Interviewer: Which surface of the target does this nanobody cover? The target is the transcriptional activator HlyU from Rhodospirillales, or possibly one domain of it.

Target sequence: MSFFSKIFGLSSMDKEKAKPKDEPVMYEGYAIVPSPDKAESGQWRLSGYIKKLGENPDDPEMERFFLRADTFPSREEAVEFTVRKGRQIIDEQGKRLFVDGEPTGRA

Starting nanobody: QVQLAESGGGLVQPGGSLRLSCSASGGSGDIFYVGWYRQAPGKQRELVASITLSGGSETNYADSVKGRFTISRDNVEKRVYLEMNNLKPEDTAVYYCNAFANNKFYWGQGTQVTVSS

Designer: It covers a patch of strands bearing the target's Met26, Ala31, Val33, Lys51 and Leu53, flanked by loops around Pro24 and Pro57. Numbering is sequential along each chain and follows no antibody scheme. All structures and binding outcomes here are computed predictions, not measurements.

Interviewer: In the binder's CDR1, Tyr33 lies against the target's Met26. What does Tyr33 to Lys do?

Designer: Predicted binding is essentially unchanged, so the parent sequence, our best design so far, stays. The pose shifts and the binder's Ser54 loses its hydrogen bond to target Glu23. Lysine still reaches Met26, so its long carbon chain may stand in for the ring.

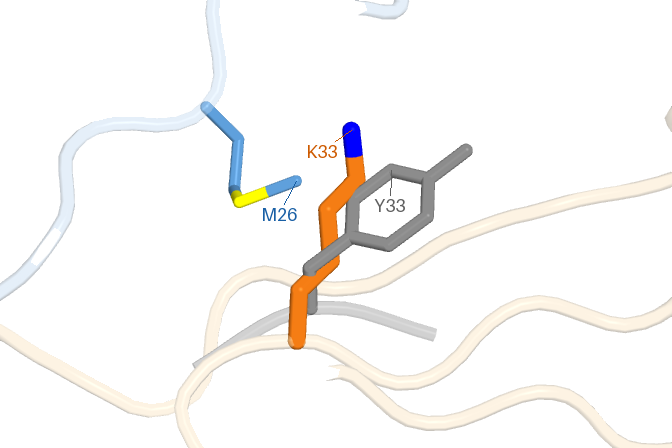
Tyr33 to Lys beside Met26, with the old side chain gray, the new one orange and target residues blue. In every panel, a dashed line is a polar contact in that particular model; the discussion ignores those that don't recur across predictions.

Interviewer: What about Asp30 to Tyr, Phe32 to Lys, Asn103 to Gly and Phe105 to Thr together? Asp30 has no steady partner, while Phe32 touches target Glu23 and Pro24. Asn103's backbone hydrogen-bonds to target Lys51. Phe105 covers target Met26, Ala31, Lys51 and Leu53, with a backbone bond to Glu61.

Designer: That variant is expected to hurt greatly, and it has no reliable pose. Removing two aromatic rings from the interface is a plausible cause, though no single substitution can be blamed.

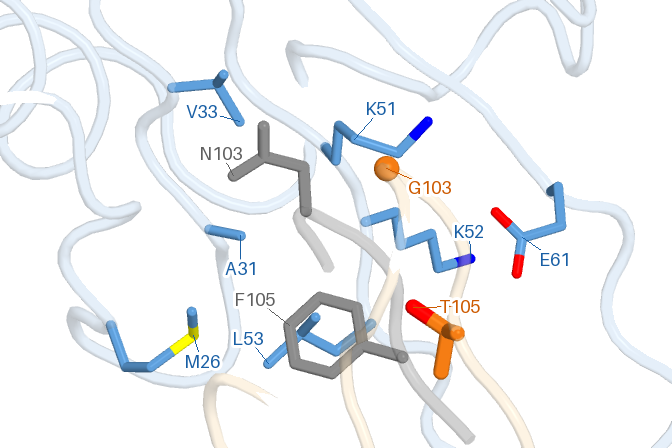
Phe105 to Thr and Asn103 to Gly, with target residues including Met26, Lys51 and Leu53.

Interviewer: Suppose only Phe32, over the target's Glu23 and Pro24, changes to Val?

Designer: Predicted binding is improved, and this becomes the parent sequence. Valine only grazes the target loop from Lys21 to Pro24, but the binder shifts, bringing its Tyr33 and Phe105 onto Pro24 and its Thr52 onto Glu23. The smaller side chain may permit that resettling, although some contact with the strands is lost.

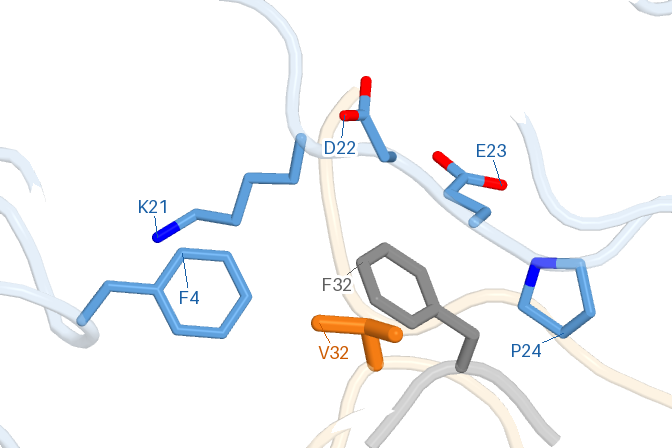
Phe32 to Val beside the target's Lys21, Asp22, Glu23 and Pro24.

Interviewer: So Thr52, in CDR2, now meets target Glu23. How does Thr52 to Ile fare?

Designer: It underperforms badly in silico, with no dependable placement on the target. In this pose, trading a hydroxyl for more hydrocarbon beside a charged glutamate may be costly.

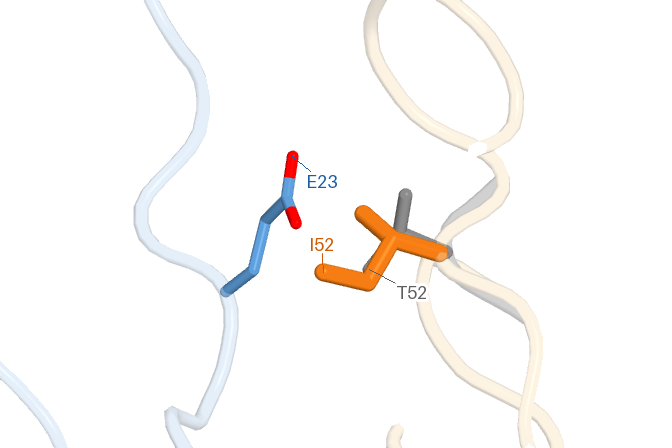
Thr52 to Ile near target Glu23, with the variant laid onto the parent's pose.

Interviewer: Another variant combines Val32 to Tyr with Asn98 to Val and Phe105 to Trp in CDR3. Val32 skims the target's Pro24 loop, Asn98 brushes its Leu53, and Phe105 contacts its Pro24, Ala31, Lys51, Leu53 and Glu61.

Designer: The predicted effect is strongly positive, and all three are carried forward. In a shifted pose, Tyr32 rests on target Glu23 and Pro24, and Val98 on Leu53. Trp105 spans target Met26 and Lys51 through Leu53, hydrogen-bonding to the backbone of Lys51 as a phenyl ring cannot. The binder's Thr52 also moves from Glu23 to Met26. Fuller coverage of the strands probably helps, but this variant cannot apportion the credit.

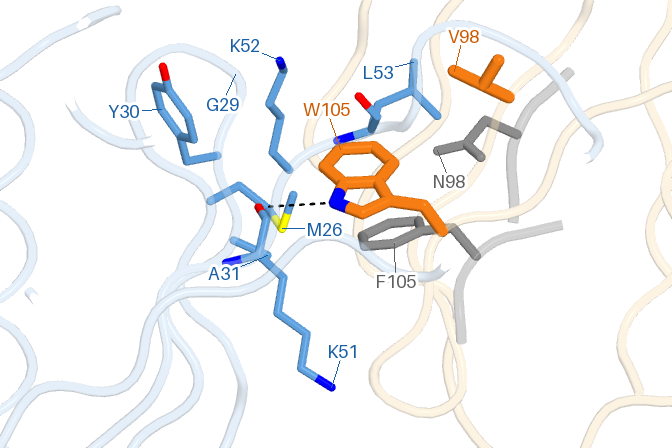
Phe105 to Trp and Asn98 to Val, with target residues including Met26, Lys51, Lys52 and Leu53.

Interviewer: The binder's Asp30 makes no lasting contact with the target. What happens with Asp30 to Ser?

Designer: It is expected to help, and joins the parent sequence. Serine has no steady partner either, but the pose adjusts: binder Tyr96 reaches target Pro57, and Trp105 gains target Ala31 and a backbone hydrogen bond to Glu61. The benefit seems indirect, perhaps through loop shape or the removal of negative charge facing an acidic target.

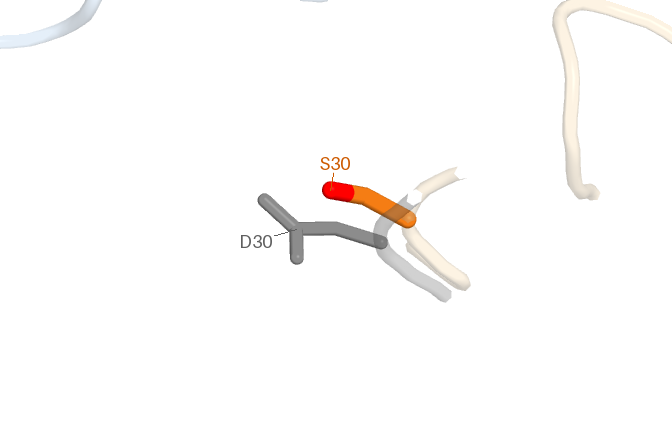
Asp30 to Ser, with no target residue close enough to draw.

Interviewer: And Ser54 to Asn, in CDR2, where serine only brushes target Glu23?

Designer: Predicted binding is reduced. Asparagine makes a hydrogen bond to the backbone of target Pro24, but the pose moves and the binder's Tyr96 and Trp105 lose their recent gains. A new bond at the edge may pull the binder away from a better fit elsewhere.

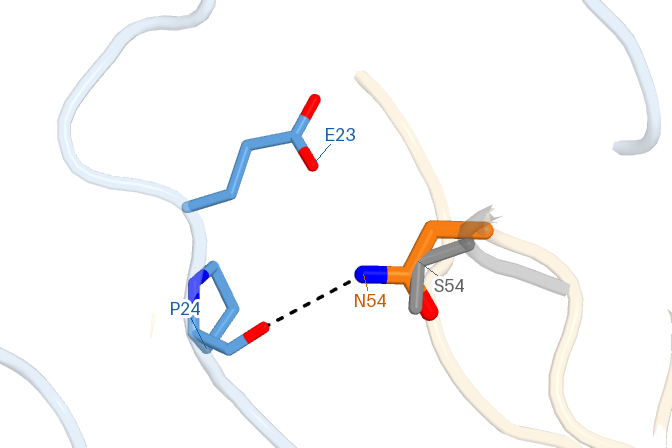
Ser54 to Asn near target Glu23 and Pro24, with the old binder laid onto the new pose.

Interviewer: Trp105 sits across the target's strands and bonds to its Lys51 and Glu61. What comes of Trp105 to Asp?

Designer: The predicted effect is strongly negative, and no trustworthy pose emerges. A short, charged side chain probably cannot replace the indole's broad surface or its hydrogen bond donor.

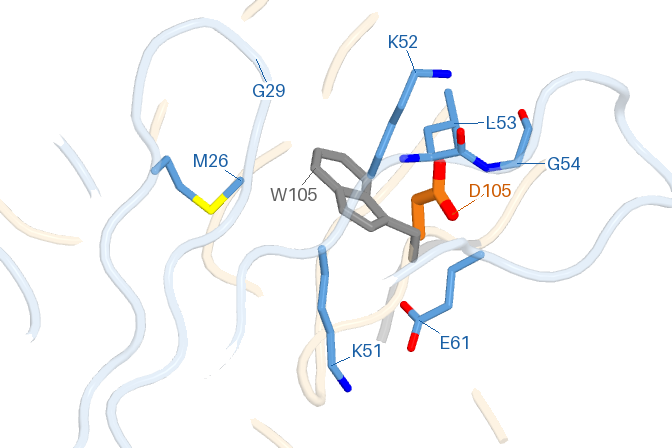
Trp105 to Asp laid onto the parent's pose, near target Met26, Lys51, Leu53 and Glu61.

Interviewer: In CDR3, Phe100 nestles among target Pro24, Met26, Ala31, Val33 and Lys51. How about Phe100 to Tyr?

Designer: It underperforms in silico. The ring keeps Pro24, Met26 and Ala31 but loses Val33 and Lys51, while binder Trp105 slips off Ala31. The added hydroxyl seems a poor fit for this largely nonpolar spot.

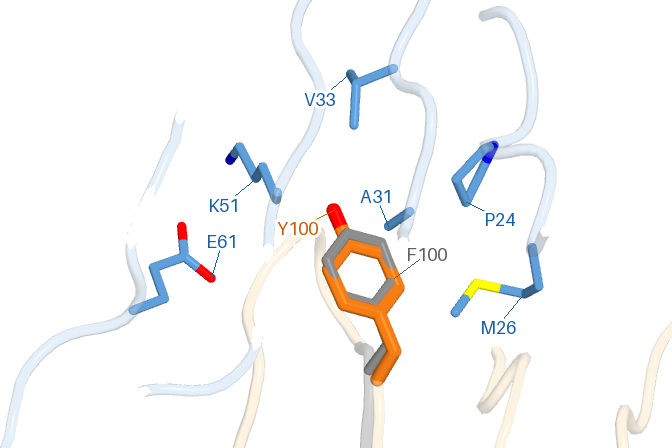
Phe100 to Tyr among target Pro24, Met26, Ala31, Val33 and Lys51.

Interviewer: Take Tyr33 to Phe, Ser54 to Ile and Asn103 to Arg together. The old residues respectively touch the target's Met26, graze its Glu23 and bond to its Lys51.

Designer: Predicted binding is greatly reduced. Phe33 keeps Met26 and Arg103 keeps the backbone bond, while Ile54 has no stable contact. As the pose shifts, binder Tyr96 leaves target Pro57, and Trp105 loses target Ala31 and its bond to Glu61. Which substitution is responsible remains unclear.

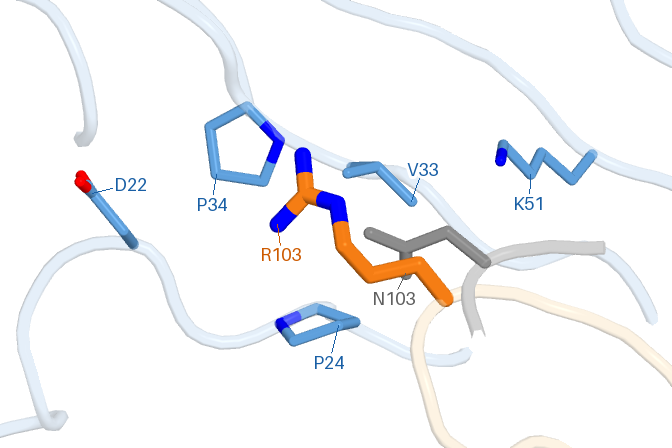
Asn103 to Arg, with target residues including Pro24, Val33 and Lys51.

Interviewer: Tyr106, in CDR3, has only glancing contact with target Leu53. What does Tyr106 to Lys give?

Designer: It is expected to hurt. Lysine finds no steady partner, neighbouring Trp105 loses target Glu61, and Tyr96 loses target Pro57. The ring may support the shape of CDR3 while hardly touching the target itself.

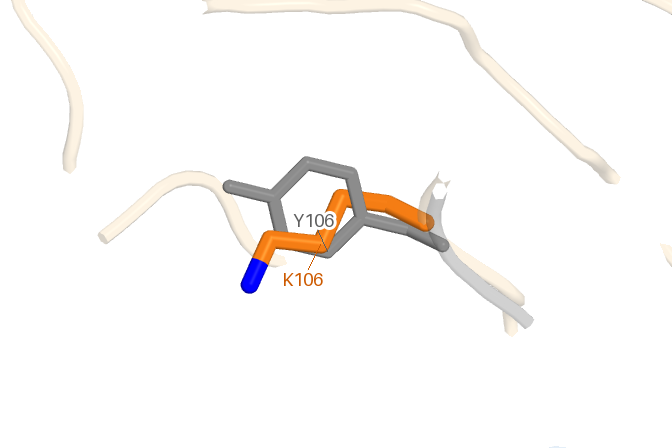
Tyr106 to Lys, with no target residue near enough to show.

Interviewer: What if Val98, against target Leu53, returns to Asn?

Designer: That variant underperforms by a wide margin in silico. Asparagine still touches Leu53, so the contacts alone don't explain it; burying a polar amide against leucine is probably unfavourable. This isolates one of the three earlier substitutions and shows that Val98 matters in the current parent sequence.

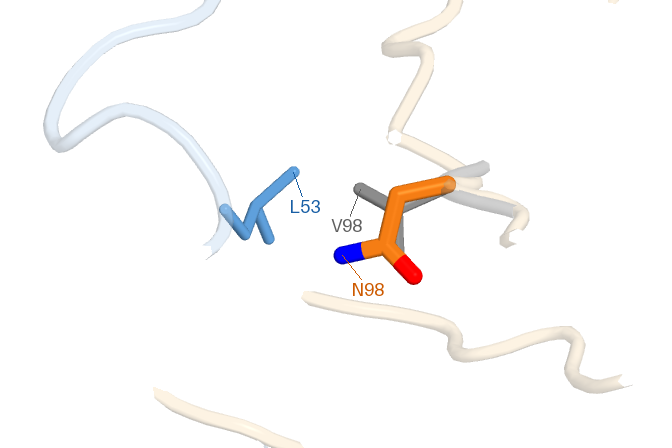
Val98 to Asn beside target Leu53, with the old binder laid onto the new pose.

Interviewer: Tyr33 still rests on target Met26. How does Tyr33 to Ile compare?

Designer: It is expected to hurt considerably. Isoleucine makes no steady contact, and the binder's Thr52 and Phe100 also leave Met26 as the pose shifts, despite new contacts elsewhere. Since lysine is tolerated in the starting design, reach or the absence of branching near the backbone may matter more than aromaticity.

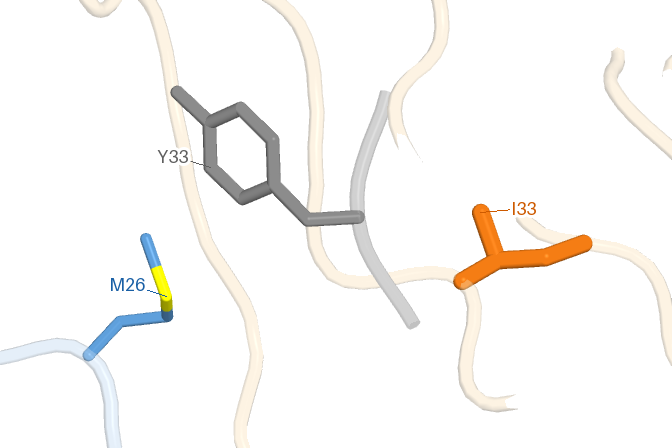
Tyr33 to Ile beside the target's Met26.

Interviewer: Consider Thr52 to Ile, Glu58 to Lys, Asn102 to Gly and Asn103 to Asp. Thr52 touches target Met26, Asn103's backbone bonds to target Lys51, and the other two lack steady contacts.

Designer: This variant outperforms the parent sequence in silico and replaces it. The pose shifts, with Ile52 on Met26 and Gly102 just reaching target Pro24. Asp103 keeps the backbone bond, and its charge may complement Lys51. Ile52 is perhaps acceptable now because it faces methionine, where the earlier parent's position 52 faces glutamate. None of the four can be credited alone.

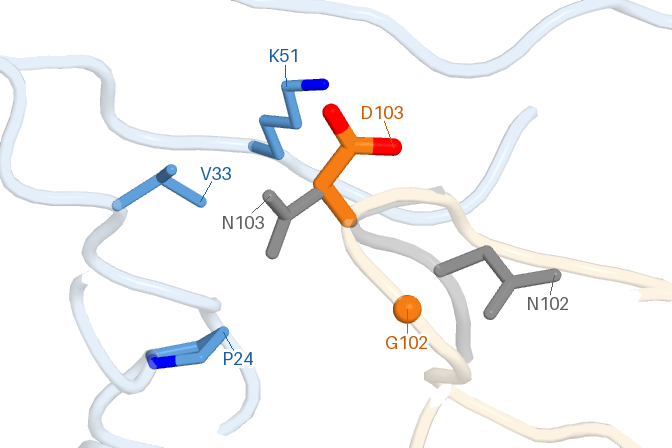
Asn103 to Asp and Asn102 to Gly near target Pro24, Val33 and Lys51.

Interviewer: What about Phe100 to Ser? The ring still contacts target Pro24, Met26, Ala31, Val33 and Lys51.

Designer: Predicted binding is sharply reduced, and the binder cannot be placed reliably. Serine is presumably too small and polar to cover that patch.

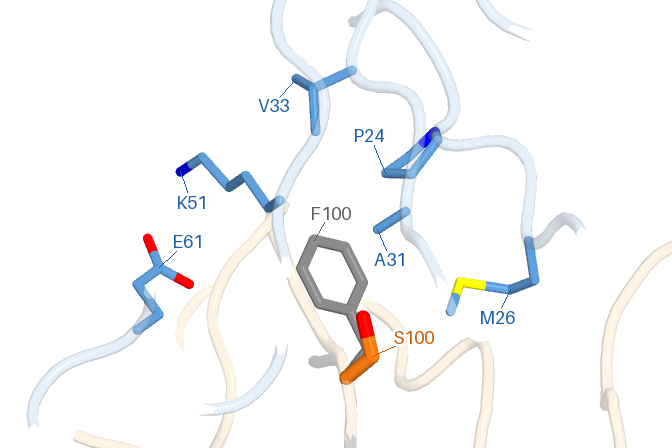
Phe100 to Ser laid onto the parent's pose, among target Pro24, Met26, Ala31, Val33 and Lys51.

Interviewer: And Tyr106 to Phe, at the fringe of target Leu53?

Designer: Predicted binding is about the same, so tyrosine stays. Phenylalanine grazes Leu53 too, suggesting that the hydroxyl is dispensable.

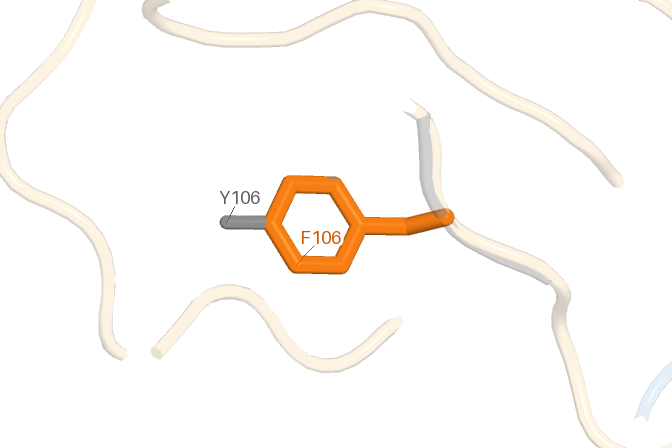
Tyr106 to Phe, with the old binder laid onto the new pose and no target residue close enough to draw.

Interviewer: Which design is best overall?

Designer: The one carrying Ser30, Tyr32, Ile52, Lys58, Val98, Gly102, Asp103 and Trp105. It far outperforms the start in silico, with a confidently predicted interface.

Its sequence: QVQLAESGGGLVQPGGSLRLSCSASGGSGSIYYVGWYRQAPGKQRELVASIILSGGSKTNYADSVKGRFTISRDNVEKRVYLEMNNLKPEDTAVYYCVAFAGDKWYWGQGTQVTVSS

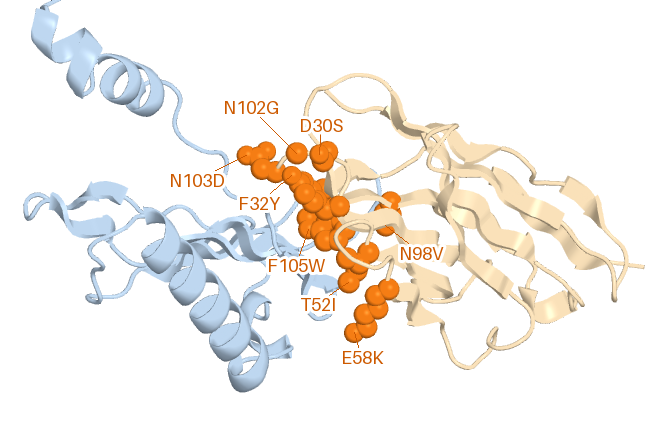
The whole final complex, with the target pale blue, the binder pale orange and side chains that differ from the start as orange spheres.

Interviewer: What does this target want from a binder?

Designer: The predictions favor a hydrophobic CDR3 over the strands: phenylalanine at 100 by target Ala31 and Val33, valine at 98 against target Leu53, and tryptophan at 105, bonding to the backbone of target Lys51. Around target Met26, they favor a long or aromatic side chain at binder position 33, with Tyr32 and Ile52 alongside. The framework completes the interface, with Tyr37, Arg45, Tyr96 and Trp107 covering the target from Leu53 to Pro57.

They disfavor polar replacements at binder positions 98 and 100, aspartate at 105, isoleucine at 33, asparagine at 54 and lysine in place of the ring at 106. Isoleucine at 52 appears to depend on its surroundings, so a substitution is best judged against the pose it enters.